Biochemist: The target is transcription elongation factor 1 homolog from Apocrita, possibly one domain of it: MGRRKSKRKPPIKRKAIQPLDTQFNCPFCNHEKSCDVKMDKSRNTAKITCRVCLEDFQTTVNLLSEPLDVYNDWIDACENAN

The starting binder is an antibody Fv, numbered sequentially along each chain: VH: QVQLVQSGAEVKKPGSSVKVSCKASGYTFTSNSLHWVRQAPGQGLEWIGVINSDIDQTAYNQKFKGRATITADKSTSTAYMELSSLRSEDTAVYYCARKSDSYRYPIPQFAVWGQGTLVTVSS VL: QIQLTQSPSSLSASVGDRVTITCSASSSVSSVYWYQQKPGKAPKAWIYKTSNLESGVPSRFSGSGSGTDYTLTISSLQPEDFATYYCQQRLYYPLTFGGGTKVEIK

Predicted complex (target, then binder):
Amino acid sequence: MGRRKSKRKPPIKRKAIQPLDTQFNCPFCNHEKSCDVKMDKSRNTAKITCRVCLEDFQTTVNLLSEPLDVYNDWIDACENAN
Amino acid sequence: QVQLVQSGAEVKKPGSSVKVSCKASGYTFTSNSLHWVRQAPGQGLEWIGVINSDIDQTAYNQKFKGRATITADKSTSTAYMELSSLRSEDTAVYYCARKSDSYRYPIPQFAVWGQGTLVTVSS
Amino acid sequence: QIQLTQSPSSLSASVGDRVTITCSASSSVSSVYWYQQKPGKAPKAWIYKTSNLESGVPSRFSGSGSGTDYTLTISSLQPEDFATYYCQQRLYYPLTFGGGTKVEIK
């Protein structure tokens, strides 16, 4: 068996081109960054899905909507269901 | 109005397999995840697993991993749960279940249940 | 996996009695979900996120709790409330249910 020799990885510090956050924590299974947003702006719909528990939520969007807005809609809907 | 209609009761011998179907109507089948739960006679509820057909992903209770296979046929809005290498302790009512409304319902409470499928495993 | 222990496993009570059912988790969960099941029927969603009644559930039902300890309470038991009640946790897979509490008429 080969002995593992760790190689030092370079720091990743490219903030100027960093994309908007598109992965979110699941409100039901508490896994970090397990939820992904899929937007269909031509149909004005979006769906957010947890890769771990496989639960999801669909909401309406417009041309200005971002993935974070979809996530916040889900969280708000959960709170309003109380 | 969302409905889940399951296949009929089955009698099986130990060592064989069973495939239970669950047909969805009244909404788009891929709008929600679908769960499978069983209940042995006089016993409690036991979760088997889940499928999300929109992203073609499944998750299983480890107790059943290797024996249970959950699949879906989107063209017929039907999910299947197959359990192999059956034993007498697999005798149970098998349910499919999901949340109430596929659109904008945020809480994954099992609000919609199939009628149940009795699977009896006996020699 | 998270074990949910319901207590009592069964109880006998009279119409009008106050009934309390407990659900104790083996480690902290953020909420529980309650189901009512009558013989020969599929379970019905009853209470979601610990304290929120499903549509059509009478106001004599309530839920409470946090962490590991949760309760379902019926303030004045009615004939239609005789059923088995299950709690469920959804924070960790596998999803797990309590063993159930059967409520019978005395």
């Amino acid at each position: 068996m080969g002995r593992r020799k760790s190689k030092r990885k370079p720091p990743i510090k490219r903030k100027a081109i960093q994309p908007l956050d598109t992965q979110f924590n699941c409100p039901f299974c508490n896994h970090e960054k397990s939820c992904d947003v899929k937007m269909d702006k031509s149909r004005n719909t979006a769906k957010i899905t947890c890769r771990v528990c496989l639960e999801d939520f669909q909401t309406t969007v417009n041309l200005l909507s971002e993935p974070l807005d979809v996530y916040n809609d889900w969280i708000d809907a959960c709170e309003n269901a109380n | 109005q969302v409905q889940l209609v399951q296949s009929g009761a089955e009698v099986k011998k130990p060592g064989s397999s069973v495939k239970v179907s669950c047909k969805a109507s009244g909404y788009t089948f891929t709008s929600n995840s679908l769960h499978w739960v069983r209940q042995a006679p006089g016993q409690g509820l036991e979760w088997i697993g889940v499928i999300n057909s929109d992203i073609d992903q499944t998750a299983y209770n480890q107790k059943f991993k290797g024996r249970a296979t959950i699949t879906a046929d989107k063209s017929t809005s039907t999910a299947y749960m197959e359990l192999s290498s059956l034993r007498s302790e697999d005798t149970a009512v098998y349910y499919c279940a999901r949340k109430s409304d596929s659109y904008r319902y945020p809480i994954p409470q099992f609000a919609v249940w199939g009628q149940g499928t009795l699977v009896t495993v006996s020699s | 996996q998270i074990q949910l222990t319901q207590s009592p496993s069964s109880l006998s009570a009279s119409v009008g009695d106050r009934v309390t059912i407990t659900c104790s988790a083996s480690s902290s969960v953020s909420s529980v979900y309650w189901y009512q099941q009558k013989p020969g029927k599929a379970p019905k969603a009853w209470i979601y996120k610990t304290s929120n009644l499903e549509s059509g559930v009478p106001s004599r039902f309530s839920g409470s709790g946090s962490g590991t300890d949760y309760t379902l309470t019926i303030s004045s038991l009615q004939p239609e409330d005789f059923a088995t009640y299950y709690c469920q946790q959804r924070l960790y897979y596998p999803l797990t249910f309590g063993g159930g509490t059967k409520v019978e008429i005395k």

Where do they meet?

Structural biologist: The structures and binding outcomes here all come from computation, not measurement. The first two heavy-chain loops lie against target strands carrying K47, T49, L54, E55 and D56. CDR-H3 reaches a hydrophobic patch formed by target F28, F57 and the helical residues A77, C78 and A81. The light chain meets that helix and the target loops around C29 and C53.

Biochemist: How does the candidate with heavy-chain Y105->L fare?

Structural biologist: It scores below the starting design, which we keep. This CDR-H3 tyrosine only grazes target F57, yet with leucine the antibody cannot be placed reliably. So faint a contact doesn't explain the loss.

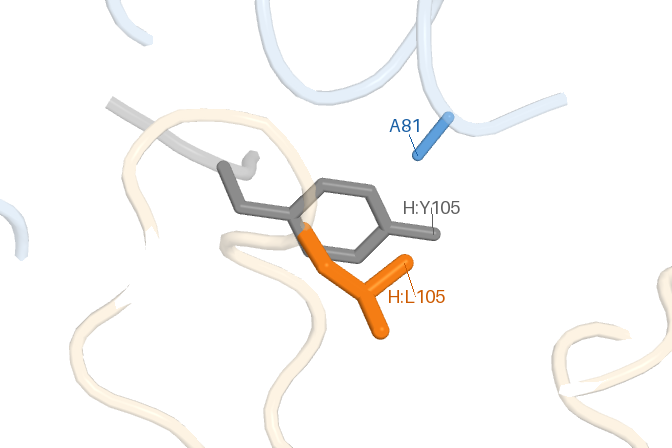
Heavy-chain Y105->L near target A81, with the old side chain gray, the new one orange and target residues blue. Throughout, dashed lines are the polar contacts of just the one model drawn; a bond that most other predictions lack is treated as absent in the text.

Biochemist: What about heavy-chain N52->W with light-chain Y93->M?

Structural biologist: That pair makes a poorer predicted binder and is dropped. Heavy-chain N52, in CDR-H2, rests against target L54 and hydrogen-bonds to its backbone and to target D56. Light-chain Y93, in CDR-L3, lies on target C53 and bonds to its backbone. The candidate has no dependable pose. Tryptophan may be too bulky for the asparagine's niche, but the two effects can't be separated.

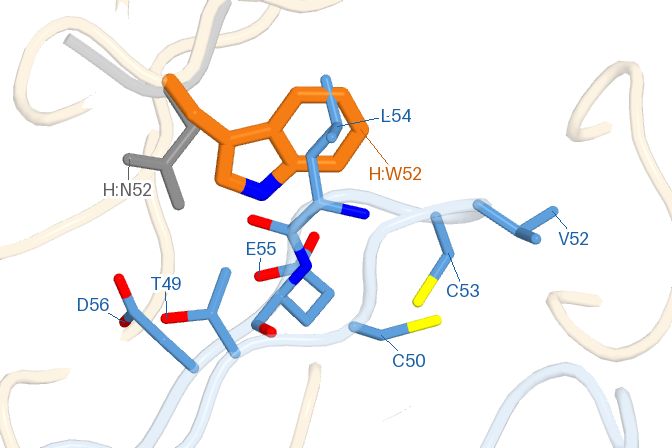
Heavy-chain N52->W, overlaid on the earlier pose, near target T49, C53, L54 and D56.

Biochemist: And heavy-chain S31->G together with K99->N?

Structural biologist: By the model, it is less likely to bind than the start, so neither change stays. Heavy-chain S31 only brushes target D56, whereas K99 in CDR-H3 forms a salt bridge with that aspartate and a hydrogen bond to its backbone. The new binding geometry is uncertain. Losing the positive charge is a plausible cause, though glycine could also loosen CDR-H1.

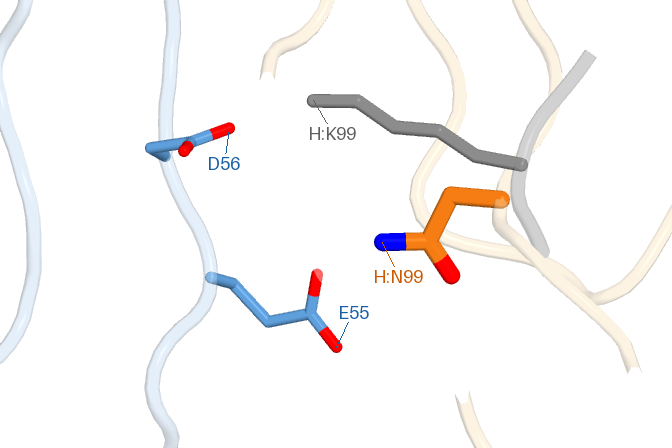
Heavy-chain K99->N, overlaid on the earlier pose, beside target E55 and D56.

Biochemist: What happens with heavy-chain F29->S?

Structural biologist: It scores far above the start and becomes the best design so far. Neither residue at this CDR-H1 position keeps steady contact with the target. Elsewhere, heavy-chain N32 gains a hydrogen bond to target K47 and heavy-chain R104 settles against target T59, while light-chain K49 loses its bond to the backbone of target C78. The effect looks indirect: removing the bulky ring may let the loop sit differently.

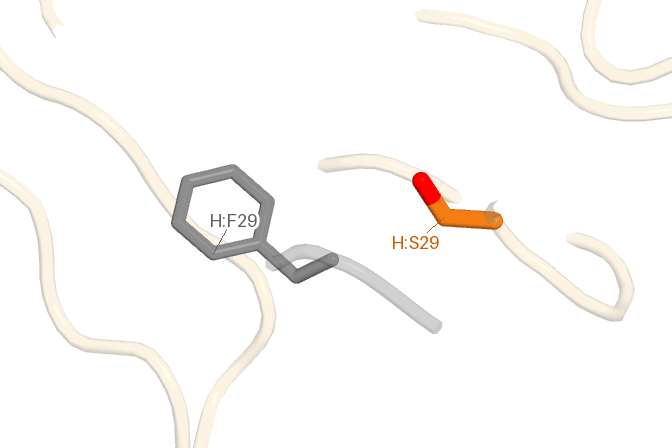
Heavy-chain F29->S, with the old binder overlaid on the new pose and no target residue close enough to draw.

Biochemist: On that background, what does heavy-chain N32->T do?

Structural biologist: It gives a better predicted binder and is carried forward. The asparagine hydrogen-bonds to target K47 and, through its own backbone, to target D56; threonine bonds just to D56. Heavy-chain S31 trades its bond to target D56 for a backbone bond to K47, and heavy-chain D54 switches its salt bridge from target K38 to K47. This network around K47 may outweigh the cost of bringing heavy-chain D54 near the like charge of target D56.

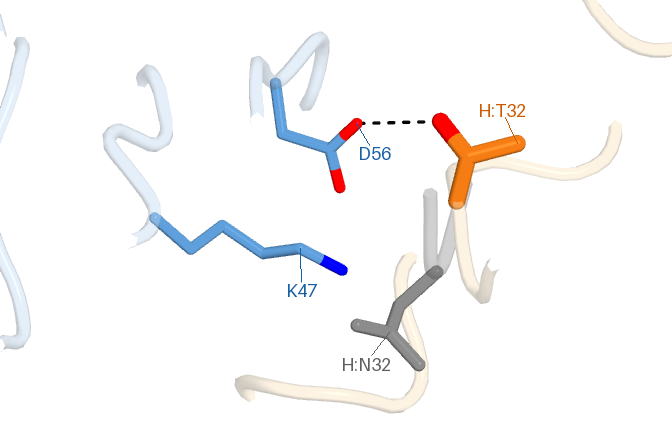
Heavy-chain N32->T with target K47 and D56.

Biochemist: How about its neighbor, heavy-chain S33->K?

Structural biologist: That candidate scores far below the best design so far, so serine stays. Its small hydroxyl hydrogen-bonds to target E55, and with lysine no convincing complex emerges. A positive charge beside glutamate sounds attractive, but heavy-chain H35 and light-chain R90 already engage E55, probably leaving little room for a long cation.

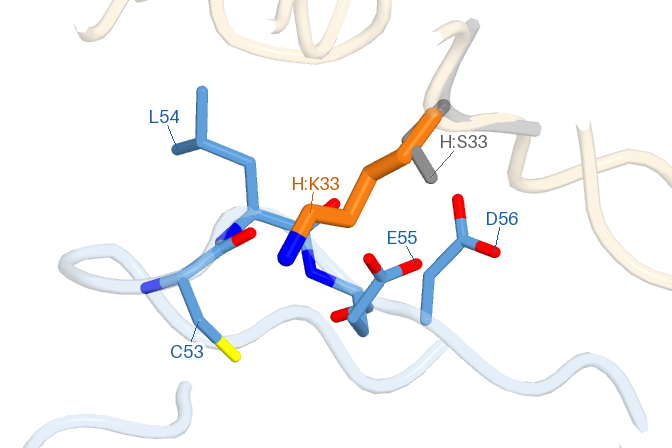
Heavy-chain S33->K, overlaid on the earlier pose, near target C53, L54, E55 and D56.

Biochemist: What comes of heavy-chain P106->W plus I107->Y?

Structural biologist: A much poorer predicted binder, which is set aside. In CDR-H3, the proline nestles against target F57, A77 and C78, with a backbone hydrogen bond to W74, and the isoleucine covers target F28, C78 and A81. Tryptophan keeps only F57 and tyrosine only F28. Light-chain Y48 also loses its bond to the backbone of target A81. Together, the large rings seem to hold the loop off the helix.

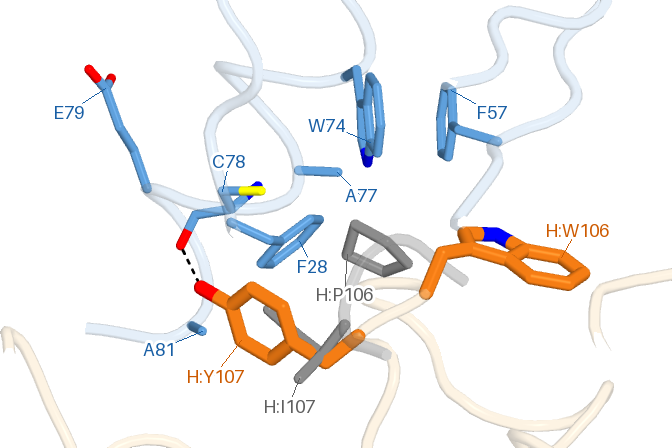
Heavy-chain P106->W and I107->Y among target F28, F57, W74, A77, C78 and A81.

Biochemist: And heavy-chain Y105->T with Q109->I?

Structural biologist: The model makes this candidate more likely to bind, and both changes join the best design so far. Threonine only skims target D56 and F57, much as tyrosine skims F57, and heavy-chain position 109 has no lasting target contact either way. However, heavy-chain S102 gains a backbone-to-backbone hydrogen bond with target Q58, and heavy-chain Y103 gains packing against target Q58 and T59. CDR-H3 may align better with that strand, though neither change can be credited alone.

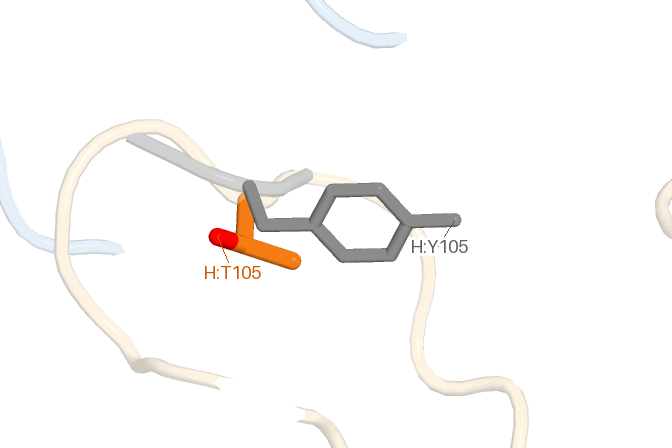
Heavy-chain Y105->T, with no target residue close enough to draw.

Biochemist: Where does heavy-chain V50->F land?

Structural biologist: It scores far below the best design so far and is discarded. This CDR-H2 valine makes a hydrophobic contact with target L54, while the phenylalanine version finds no reliable placement. Both are nonpolar, so the ring's size is the likely problem.

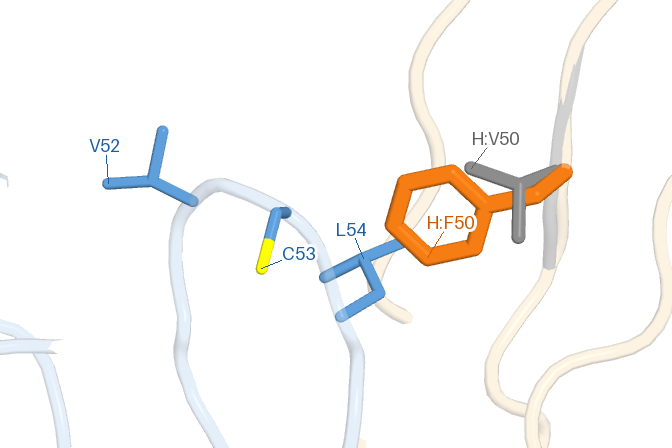
Heavy-chain V50->F, overlaid on the earlier pose, beside target V52, C53 and L54.

Biochemist: What does heavy-chain P108->K do?

Structural biologist: Binding becomes much less likely, by the model, so proline remains. It sits against target F28 and E55, and with lysine the pose is unresolved. I suspect the loop needs proline's compact, rigid ring more than a possible charge pair with the glutamate.

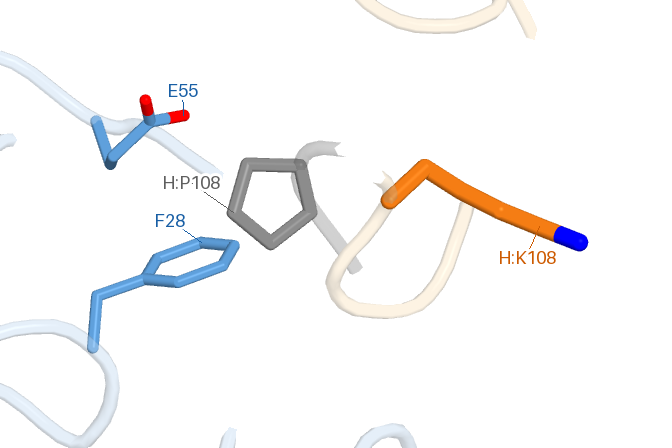
Heavy-chain P108->K with target F28 and E55.

Biochemist: How does light-chain Y93->L compare?

Structural biologist: It scores about level with the best design so far, which keeps tyrosine. Leucine gives up the hydrogen bond to the backbone of target C53 but lies against both V52 and C53. Either that bond matters little or the added hydrophobic contact compensates.

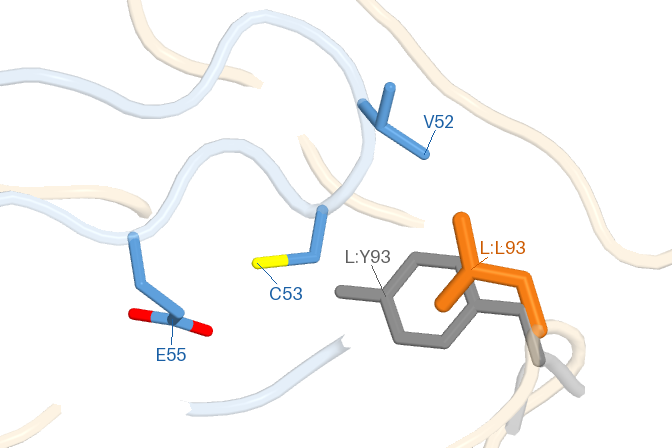
Light-chain Y93->L near target V52, C53 and E55.

Biochemist: And heavy-chain Y103->K?

Structural biologist: This is a poorer predicted binder and isn't kept. Tyrosine lies across target Q58 and T59 and hydrogen-bonds to T60, whereas lysine hardly reaches Q58. Heavy-chain S102 and R104 both lose their backbone pairing with target Q58, and R104 its packing against target T59. The flat ring may hold this stretch of CDR-H3 against the strand.

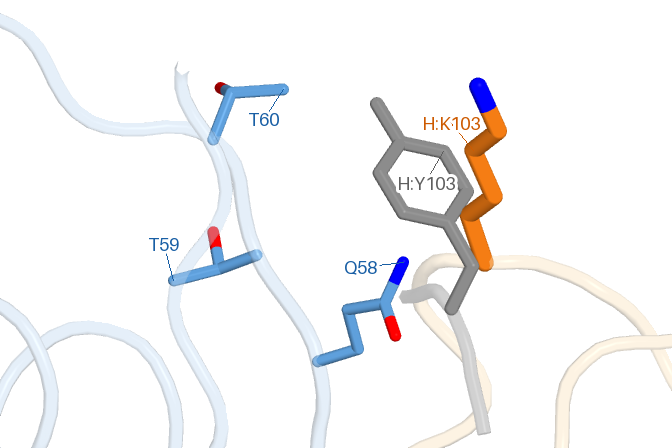
Heavy-chain Y103->K with target Q58, T59 and T60.

Biochemist: What about heavy-chain P106->A combined with light-chain Y93->P?

Structural biologist: The pair scores far below the best design so far, and both are left behind. Alanine preserves the contacts of heavy-chain P106 with target F57, W74, A77 and C78. The new light-chain proline loses tyrosine's hold on target C53 and merely brushes C29 and V52. Heavy-chain S102 and R104 lose their backbone bonds to target Q58, and target N82 exchanges packing with light-chain N52 for a hydrogen bond with light-chain Y48. Either loop could be changing shape, so the blame can't be assigned.

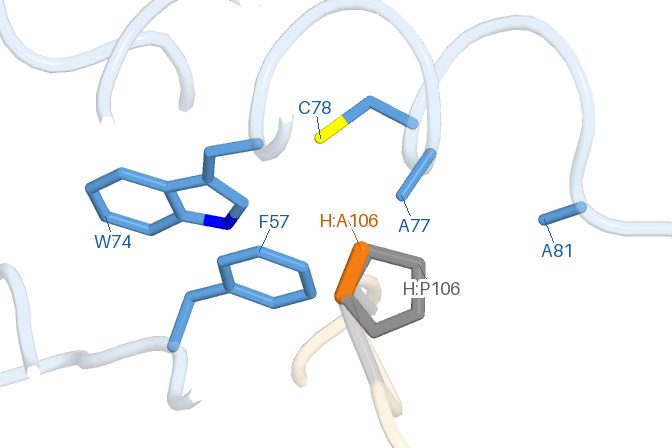
Heavy-chain P106->A among target F57, W74, A77, C78 and A81.

Biochemist: How does heavy-chain S102->Y turn out?

Structural biologist: It is about as likely to bind, by the model, and serine is retained. Serine's backbone pairs with that of target Q58, while tyrosine has no stable contact. Heavy-chain R104 loses its pairing with Q58 too, but heavy-chain Y103 gains a bond to the backbone of target T60, which may offset the losses.

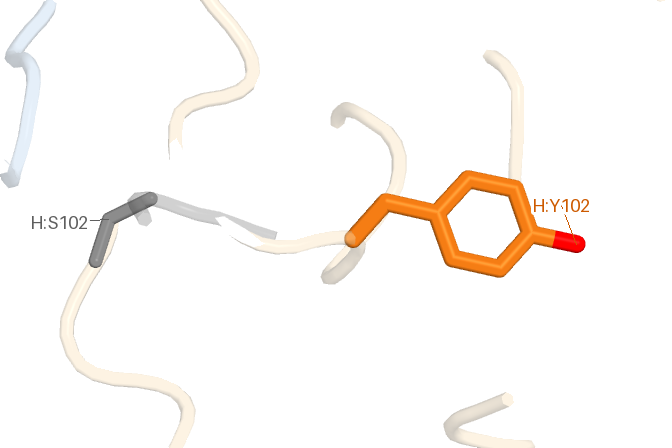
Heavy-chain S102->Y, with the old binder overlaid on the new pose and no target residue close enough to draw.

Biochemist: What happens with heavy-chain P108->R?

Structural biologist: It makes a far poorer predicted binder, so the design is unchanged. Proline's fit against target F28 and E55 gives way to no trustworthy pose. Arginine thus behaves like lysine, suggesting that long, charged side chains don't suit this spot.

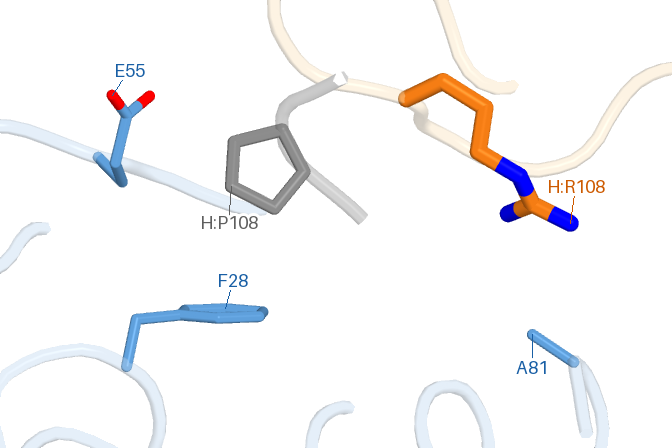
Heavy-chain P108->R, overlaid on the earlier pose, near target F28, E55 and A81.

Biochemist: And heavy-chain Y103->Q?

Structural biologist: Glutamine scores below tyrosine, which stays. It sustains none of the ring's contacts with target Q58, T59 and T60, and heavy-chain R104 loses its backbone bond to target Q58. Since a neutral replacement falls short as lysine does, the missing tyrosine explains both better than charge would.

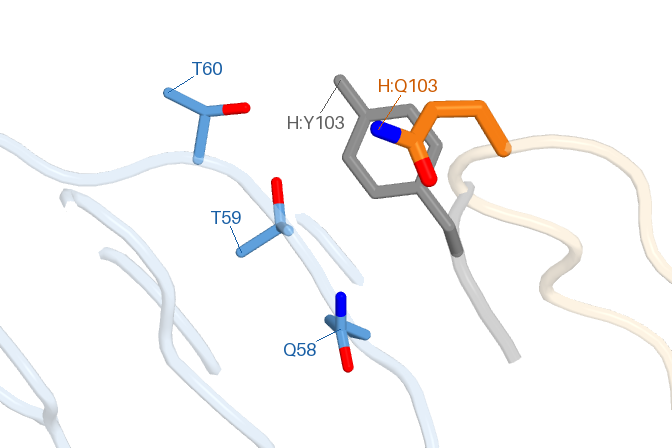
Heavy-chain Y103->Q with target Q58, T59 and T60.

Biochemist: How does heavy-chain P106->I fare?

Structural biologist: By the model it is far less likely to bind, and it isn't adopted. Isoleucine still touches target F57 and A77, but swaps C78 for A81 and lacks the backbone bond to W74. Heavy-chain S33 and H35 lose their bonds to target E55, as does heavy-chain S102 to target Q58, although heavy-chain Y103 gains bonds to the backbone of target T59 and T60. The bulkier, branched residue apparently shifts the wider interface.

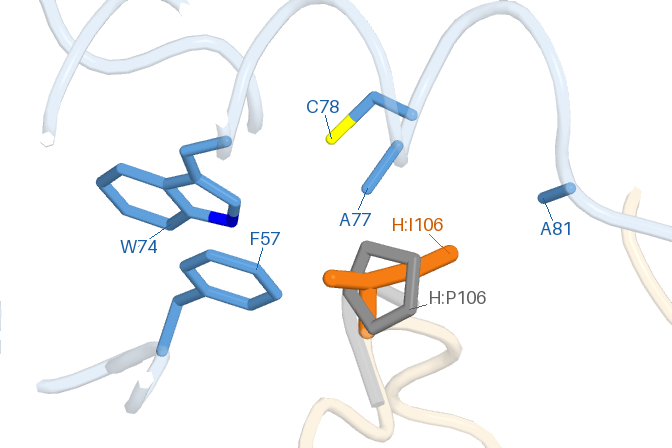
Heavy-chain P106->I among target F57, W74, A77, C78 and A81.

Biochemist: Which design is best overall?

Structural biologist: The one with heavy-chain F29->S, N32->T, Y105->T and Q109->I. It scores far above the start, with a confidently predicted interface: VH: QVQLVQSGAEVKKPGSSVKVSCKASGYTSTSTSLHWVRQAPGQGLEWIGVINSDIDQTAYNQKFKGRATITADKSTSTAYMELSSLRSEDTAVYYCARKSDSYRTPIPIFAVWGQGTLVTVSS VL: QIQLTQSPSSLSASVGDRVTITCSASSSVSSVYWYQQKPGKAPKAWIYKTSNLESGVPSRFSGSGSGTDYTLTISSLQPEDFATYYCQQRLYYPLTFGGGTKVEIK

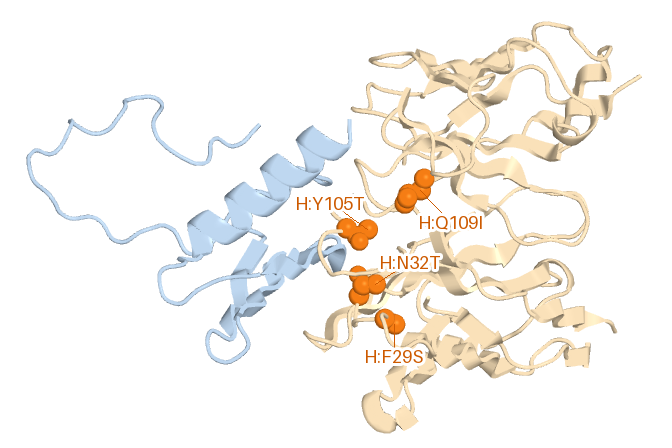
The final complex, with the target pale blue, the binder pale orange and side chains that differ from the start as orange spheres.

Biochemist: So what does this target want from a binder?

Structural biologist: The predictions favor compact nonpolar residues, heavy-chain P106, I107 and P108, against target F28, F57 and the helix, with heavy-chain V50 against target L54. They favor short polar partners for target E55 and D56, as in heavy-chain T32, S33 and N52, alongside heavy-chain H35 and salt bridges from heavy-chain K99 and light-chain R90. Target K47 pairs with heavy-chain D54, and the target strand from Q58 to T60 prefers tyrosine at heavy-chain 103. Light-chain 93 accepts tyrosine or leucine. Positions with no steady contact matter too, with serine strongly preferred over phenylalanine at heavy-chain 29. The predictions argue against extra bulk at heavy-chain 50 and 106, and against long cations at heavy-chain 33 and 108, even with a target glutamate close by.